The target was the Phage-Barnase-EndoU-ColicinE5/D-RelE like nuclease 3 domain-containing protein from Heliorestis, or possibly one domain of it.

Target sequence: MKKRIFDPSSRDIQIVGELDLEKVKSLVGVQFPEATVYIYPGAIKHIKKKHADIFETHYFFIPEIIVAPDYIGKNPKEPASIELYKRLNPTLLVAVKLSPKGYLHLSSFYDLDNAEHKIQKRLRTGRIVPYK

Starting nanobody, numbered sequentially along the chain: QVQLVESGGGLVQPGGSLRLSCAASGIIFSAHNAGWYRQAPGKQRELVARSFRSGGTYYADSVKGRFTISRDNDKSTVYLQMNSLKPEDTAVYYCNIDEINDWTGRVRESWGQGTQVTVSS

Folding the sequences together gives this model.
Amino acid sequence: MKKRIFDPSSRDIQIVGELDLEKVKSLVGVQFPEATVYIYPGAIKHIKKKHADIFETHYFFIPEIIVAPDYIGKNPKEPASIELYKRLNPTLLVAVKLSPKGYLHLSSFYDLDNAEHKIQKRLRTGRIVPYK
Amino acid sequence: QVQLVESGGGLVQPGGSLRLSCAASGIIFSAHNAGWYRQAPGKQRELVARSFRSGGTYYADSVKGRFTISRDNDKSTVYLQMNSLKPEDTAVYYCNIDEINDWTGRVRESWGQGTQVTVSS
């Protein structure tokens, strides 16, 4: 359990969680080759550049969001990517992408602006579904 | 310390086959991900195939259907069966192990010295 909490200062690639591949396939129609989700040092730097405040205060929720999101969807601009939503005050979004190296990795982490409006709209359009 | 020794490279005609082997020592091989990468002159090293410790596999699009990765945990060895070889497959092939520390969640890469595969054009 505690081994899921990653060290944001590490220069190593780190495991941040595992997806339920059957549920992901069932809910969004995506089949990944392996369940383990990694975080790269470069992704941490990128997130800190764009979303420093939310990262510093909420990064330790990332494993929980991967294991038990409230909603899941596909990024319409990224065919090998999924989006995981969790209401943690604020609502947080984790994007996970299949890399050319065959690894699932965290590509984005941020708080969702105007979250309730966006969630209702994305549910209506089918961009996201409840994670059941 | 992890040591990786590749073998099985060589010169082959287009359409031919080769089987690469990579023997690993200094690790519990079954606990880690293993892979094959390649690097042609003037190009960046690219993934060819990966064997996950969970049993899953992943292939680059350029080799799907022609190459097969497999592992033998008892022999601490990962293999790459390369069929229907093309001149563009010419490269140095590198064995890779991604060591996973389940306690810390950290992953560290280890690399072999490489084996040359040449497909005569």

Every structure and effect described here came from computer prediction, and real binding may differ.

## Trial 1: R50E

In silico, R50E sharply lowered affinity for the target. R50, in the nanobody's CDR2, had hydrogen-bonded to the backbone of target K101 and to target Y103, while also lying against that tyrosine. With glutamate, the complex could not be modelled reliably. A shorter, negative side chain presumably could not replace arginine as a hydrogen-bond donor. The starting design remained the current lead.

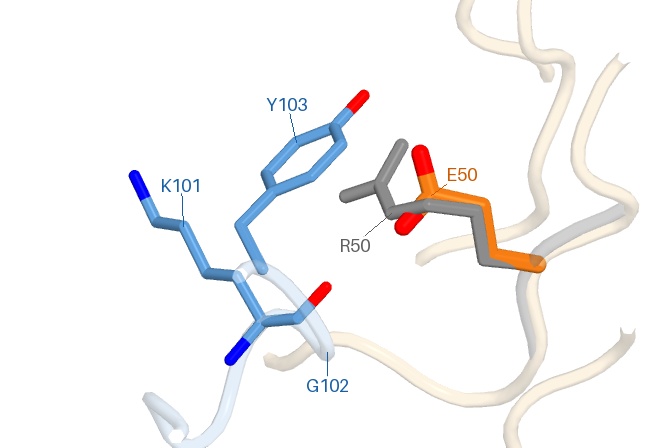
R50E near target K101, G102 and Y103, with the variant laid onto the earlier pose, the old side chain gray, the new one orange and the target's residues blue. In every panel, a dashed line is a polar contact in that particular model; the description keeps to bonds found in a majority of the models.

## Trial 2: T104E

With T104E, predicted binding went down steeply, and the mutation was dropped. T104, in CDR3, had made no steady contact with the target, yet the variant had no dependable docking position. The contacts did not explain this loss.

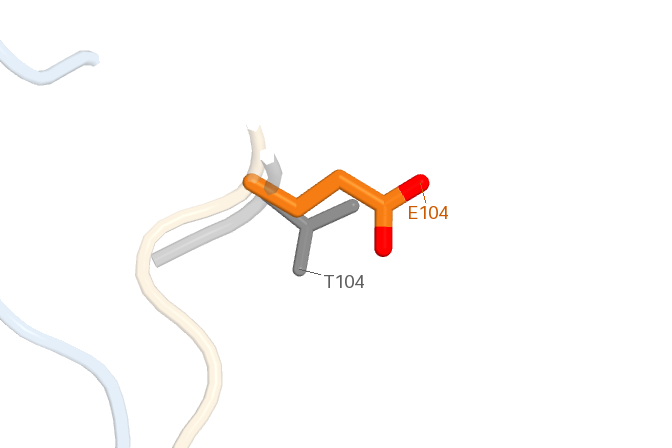
T104E, with no target residue close enough to be drawn.

## Trial 3: F52H

It seemed from the model that the F52H variant bound less strongly than the current lead. F52, in CDR2, had rested against target P33, E34 and Y103, whereas the histidine variant could not be placed with confidence. Histidine kept a flat ring, but a smaller and more polar one, which probably suited the proline and tyrosine surfaces less well. Phenylalanine stayed.

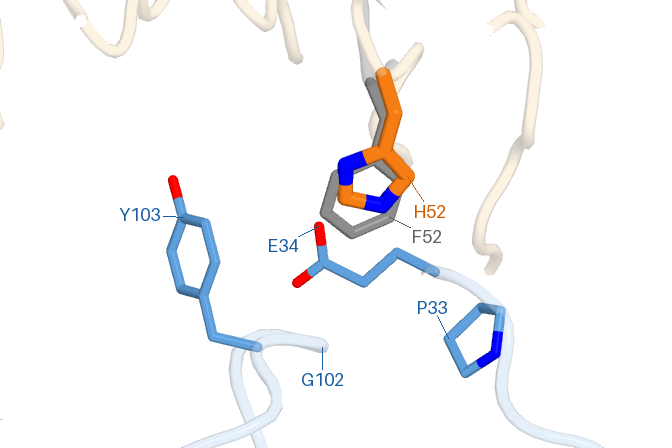
F52H beside target P33, E34, G102 and Y103.

## Trial 4: R50Y

Predicted binding after R50Y was far worse than that of the current lead, and the variant's position on the target was uncertain. Tyrosine might in principle have stacked against target Y103. Its rigid ring, though, was probably a poor substitute for a flexible arginine that both touched Y103 and reached the backbone of target K101.

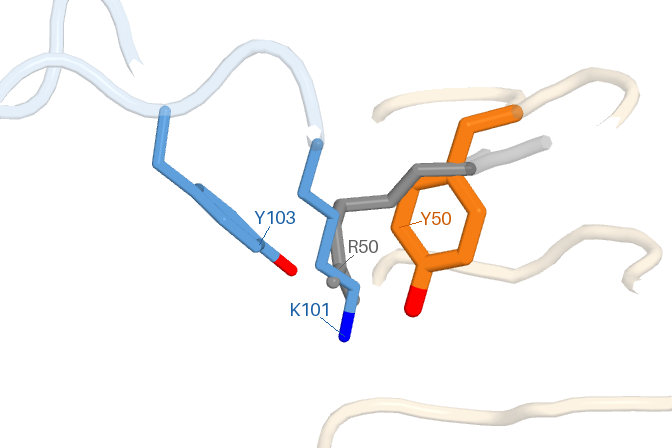
R50Y beside target K101 and Y103.

## Trial 5: Y58F

For Y58F, computed binding persisted essentially unchanged relative to the current lead. Y58, in CDR2, had lain against target P33, L98, K101 and G102. Phenylalanine kept that seat, exchanging target L98 for P100, while nanobody S54 lost its packing against target E34. The hydroxyl therefore appeared dispensable, but removing it brought no gain, and tyrosine was retained.

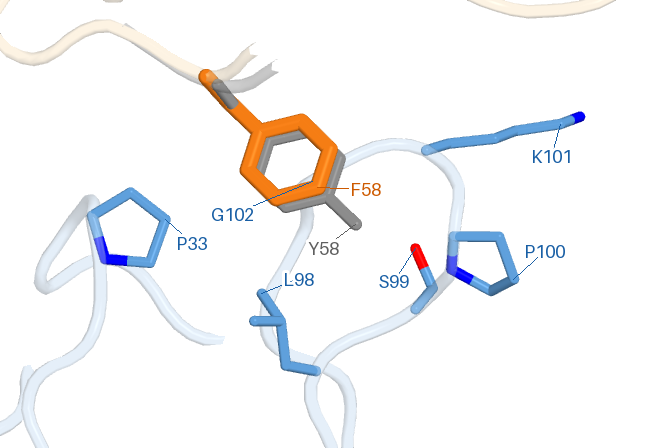
Y58F with target P33 and the stretch from L98 to G102.

## Trial 6: S54N

In silico, S54N cut affinity for the target severely. S54, in CDR2, had touched target E34 and formed a hydrogen bond with it. Asparagine can donate hydrogen bonds too, but this variant gave no trustworthy complex and was set aside. Polarity alone was apparently not enough, and the larger amide may have fitted poorly where serine sat.

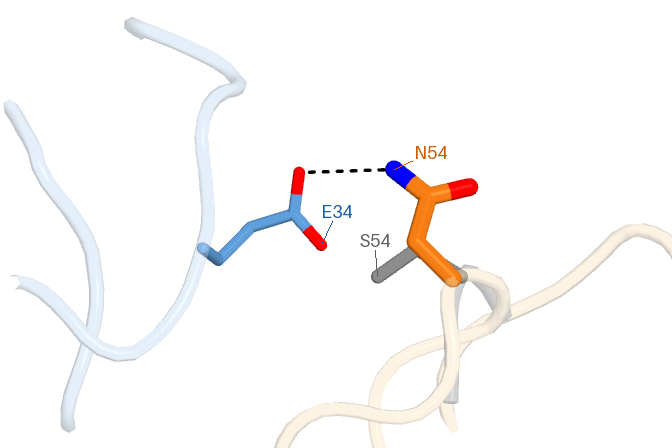
S54N next to target E34.

## Trial 7: E99L

With E99L, predicted binding went up, and this variant became the current lead. Neither glutamate nor leucine at this CDR3 position touched the target steadily. Elsewhere, nanobody N33 lost its hydrogen bond to target Y103, and nanobody S54 its packing against target E34, so the contacts offered no explanation for the gain. An indirect effect through loop shape or charge was possible.

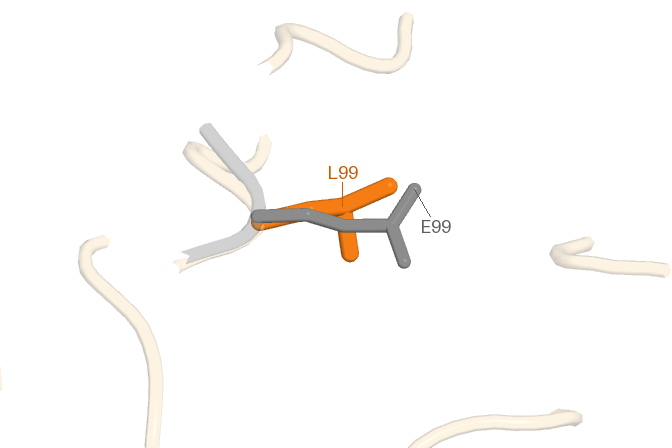
E99L, with no target residue near enough to be shown.

## Trial 8: N33L

The N33L variant appeared in the prediction to bind much less strongly than the current lead. N33, in CDR1, had been hydrogen-bonded to target Y38, and with leucine no binding mode stood out as reliable. Leucine is close to asparagine in size but has no polar group, which suggested that the amide mattered here. Asparagine was kept.

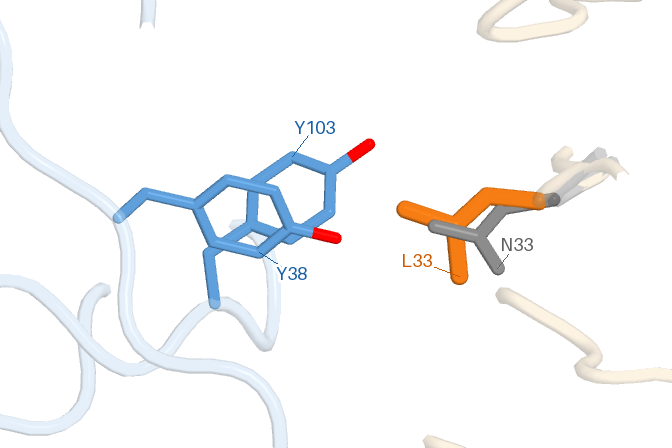
N33L near target Y38 and Y103, with the variant laid onto the earlier design's pose.

## Trial 9: Y58S

Modelled binding after Y58S was much worse than that of the current lead, and the docking became uncertain. Serine kept a hydroxyl but gave up the ring that had covered target P33, L98, K101 and G102. Taken with the neutral result for phenylalanine, this pointed to the broad aromatic surface as the useful part of the tyrosine.

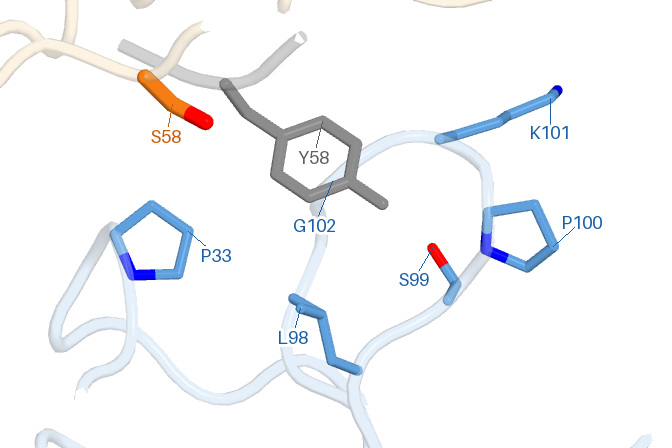
Y58S facing target P33 and residues L98 to G102.

## Trial 10: R50K

For R50K, predicted binding deteriorated greatly relative to the current lead. Lysine preserved the positive charge, the hydrogen bond to target Y103 and the contact with its ring, but it lost the hydrogen bond to the backbone of target K101. That bond, or the broad guanidinium group that supplied it, seemed to be what set arginine apart. R50 stayed in place.

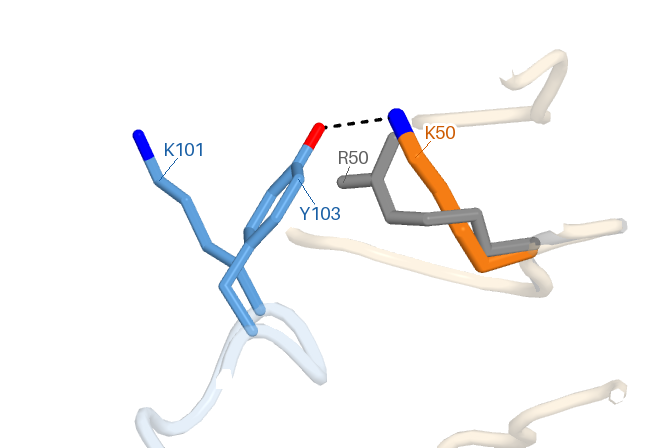
R50K alongside target K101 and Y103.

## Trial 11: R50Y

In silico, R50Y, now made on the current lead carrying E99L, again lowered affinity sharply. Arginine's links to target Y103 and the K101 backbone gave way to a complex that could not be modelled with confidence. The gain from the CDR3 mutation had evidently not made this CDR2 position any more tolerant of tyrosine.

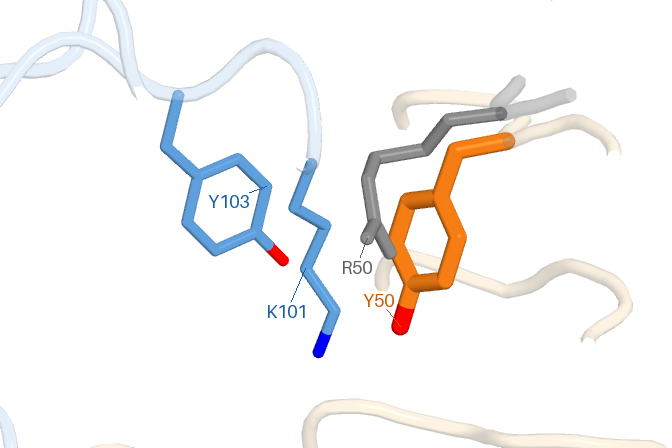
R50Y in the E99L background, with target K101 and Y103.

## Trial 12: S54L

With S54L, computed binding went down, and the mutation was not kept. Leucine still touched target E34 but could not form serine's hydrogen bond to it. Over in CDR3, a backbone hydrogen bond between nanobody D102 and target R4 also disappeared. Since polar asparagine had lost ground as well, the simplest inference was that this position preferred a small side chain.

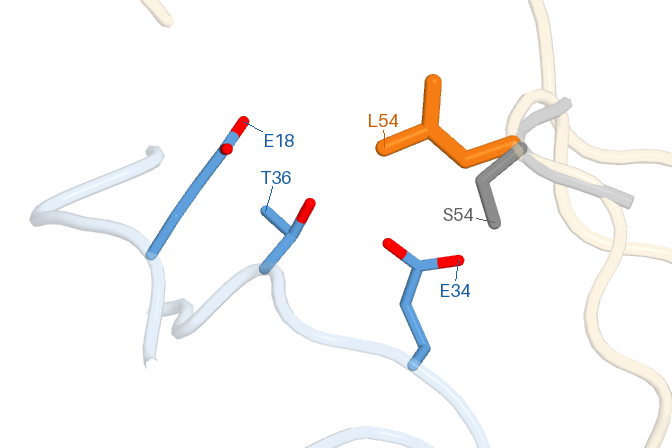
S54L near target E18, E34 and T36.

## Trial 13: Y58E

The Y58E variant seemed, by prediction, to bind far less strongly than the current lead, and it had no well-defined position on the target. Glutamate might have paired with the nearby target K101, but no such benefit emerged. Like serine, it removed the ring from a patch that included target P33, L98 and G102, where nonpolar contact probably counted for more than charge.

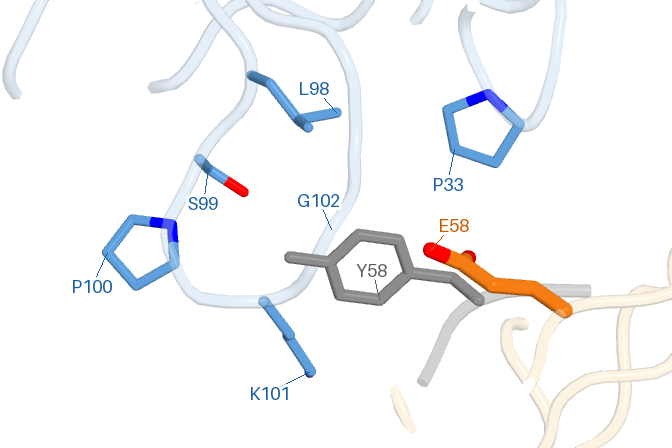
Y58E opposite target P33 and the segment from L98 to G102.

## Trial 14: N33G

Predicted binding after N33G was far worse than that of the current lead. Glycine removed the side chain that had hydrogen-bonded to target Y38, and the modelled complex became unreliable. A nonpolar side chain and no side chain at all had now both fared badly, which was consistent with a need for that polar contact.

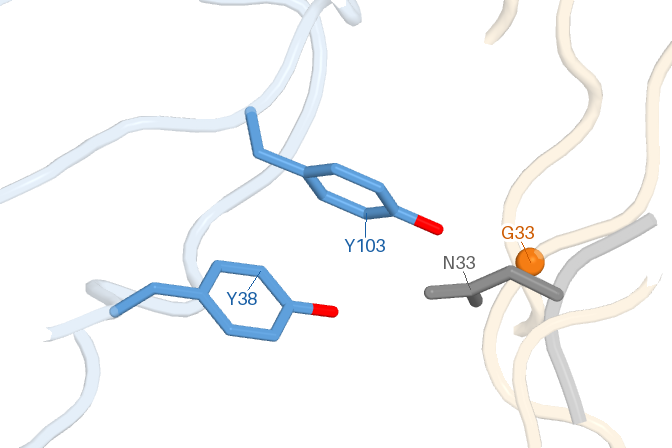
N33G near target Y38 and Y103.

## Trial 15: G105L

For G105L, modelled binding improved relative to the current lead. G105, in CDR3, had offered only a backbone-to-backbone hydrogen bond with target I15. Leucine preserved that bond and added side-chain contacts with target R4, I5 and I15. The gain plausibly came from covering two isoleucines and the nonpolar stem of an arginine, a surface that glycine had left unused. The E99L/G105L design became the current lead.

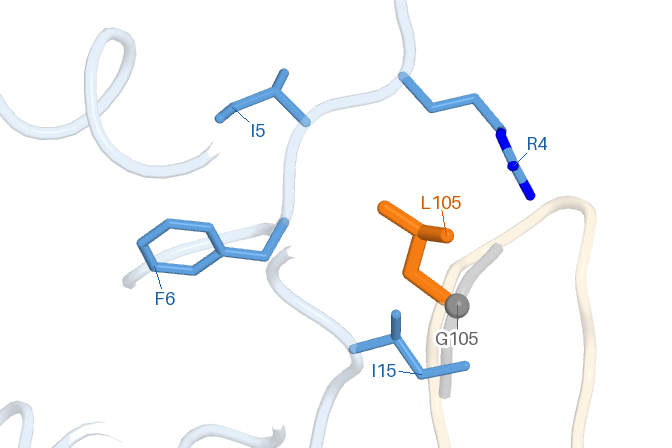
G105L with target R4, I5, F6 and I15.

## Trial 16: Y58F

In silico, Y58F left affinity about where it was when made on the E99L/G105L design. Tyrosine and phenylalanine both rested against target P33, P100, K101 and G102. This agreed with the earlier suggestion that the ring did the work, and the current lead kept its tyrosine.

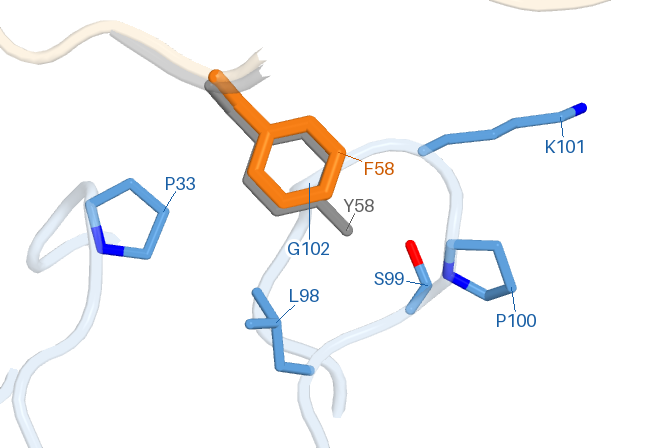
Y58F in the E99L/G105L background, with target P33 and L98 to G102.

## Trial 17: F52N

With F52N, predicted binding went down steeply, and the mutation was discarded. Phenylalanine's contacts with target P33, E34 and Y103 were replaced by an uncertain docking. Histidine, a polar ring, had caused a plain loss, while asparagine, polar and without a ring, caused a large one. Together they suggested a preference for a sizeable, nonpolar aromatic face.

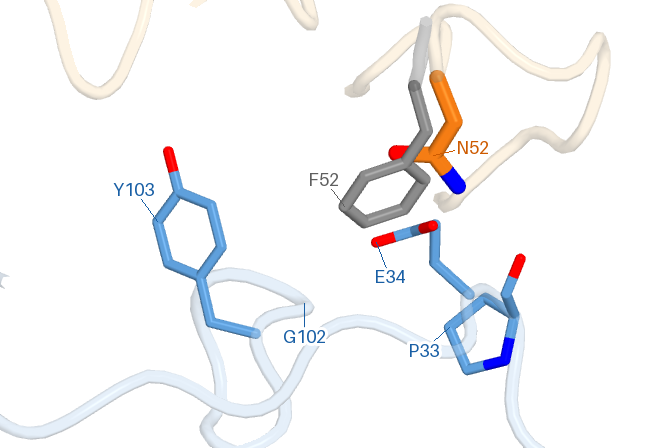
F52N near target P33, E34, G102 and Y103, with the variant laid onto the earlier design's pose.

## Trial 18: D98M

It seemed from the model that the D98M variant bound more strongly than the current lead, and it was adopted. Nanobody D98, in CDR3, had touched target Y103 and hydrogen-bonded to it. Methionine gave up that bond but lay against both target Y38 and Y103. Elsewhere, nanobody R50 lost its hydrogen bond to target Y103, nanobody Y58 its contact with target K101, and nanobody V107 its contact with target I15. A flexible, nonpolar side chain probably suited the two tyrosine rings well enough to outweigh those losses.

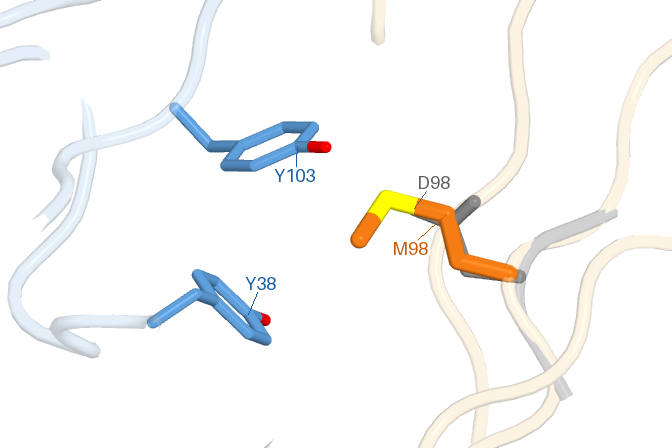
D98M beside target Y38 and Y103.

## What the predictions favored

The best design overall was D98M/E99L/G105L. It was predicted to bind far better than the starting nanobody, with a confidently modelled interface.

Final sequence: QVQLVESGGGLVQPGGSLRLSCAASGIIFSAHNAGWYRQAPGKQRELVARSFRSGGTYYADSVKGRFTISRDNDKSTVYLQMNSLKPEDTAVYYCNIMLINDWTLRVRESWGQGTQVTVSS

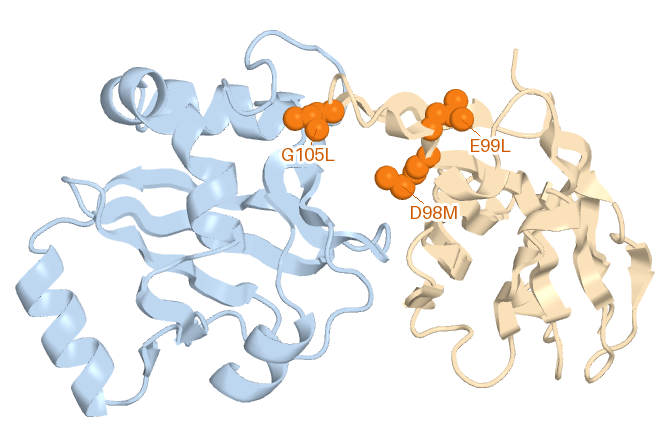
The whole final complex, with the target pale blue, the nanobody pale orange and the side chains that differ from the start as orange spheres.

Around target P33, Y38, K101 and Y103, the predictions favored nonpolar packing combined with a few specific hydrogen bonds. On the nanobody, that meant phenylalanine at 52, either tyrosine or phenylalanine at 58, and methionine over aspartate at 98. It also meant arginine at 50 to reach the target K101 backbone, asparagine at 33 to bond with target Y38, and a small serine at 54 beside target E34. Framework L47 touched target K101 too, but was never varied.

Near the target's N-terminus, the modelled CDR3 made backbone hydrogen bonds from D102, L105 and V107 to target R4, I15 and I13, respectively, while nanobody R106 formed a salt bridge with target D7. Of these, only position 105 was varied, and leucine was favored over glycine, probably for its added nonpolar contact. Leucine was also favored at nanobody position 99, for reasons the contacts did not reveal.

The changes to avoid, according to the predictions, were replacing nanobody R50, even with lysine, removing the amide at 33, enlarging 54, putting polar residues in place of the rings at 52 and 58, and introducing glutamate at 104, even though threonine there made no steady contact with the target.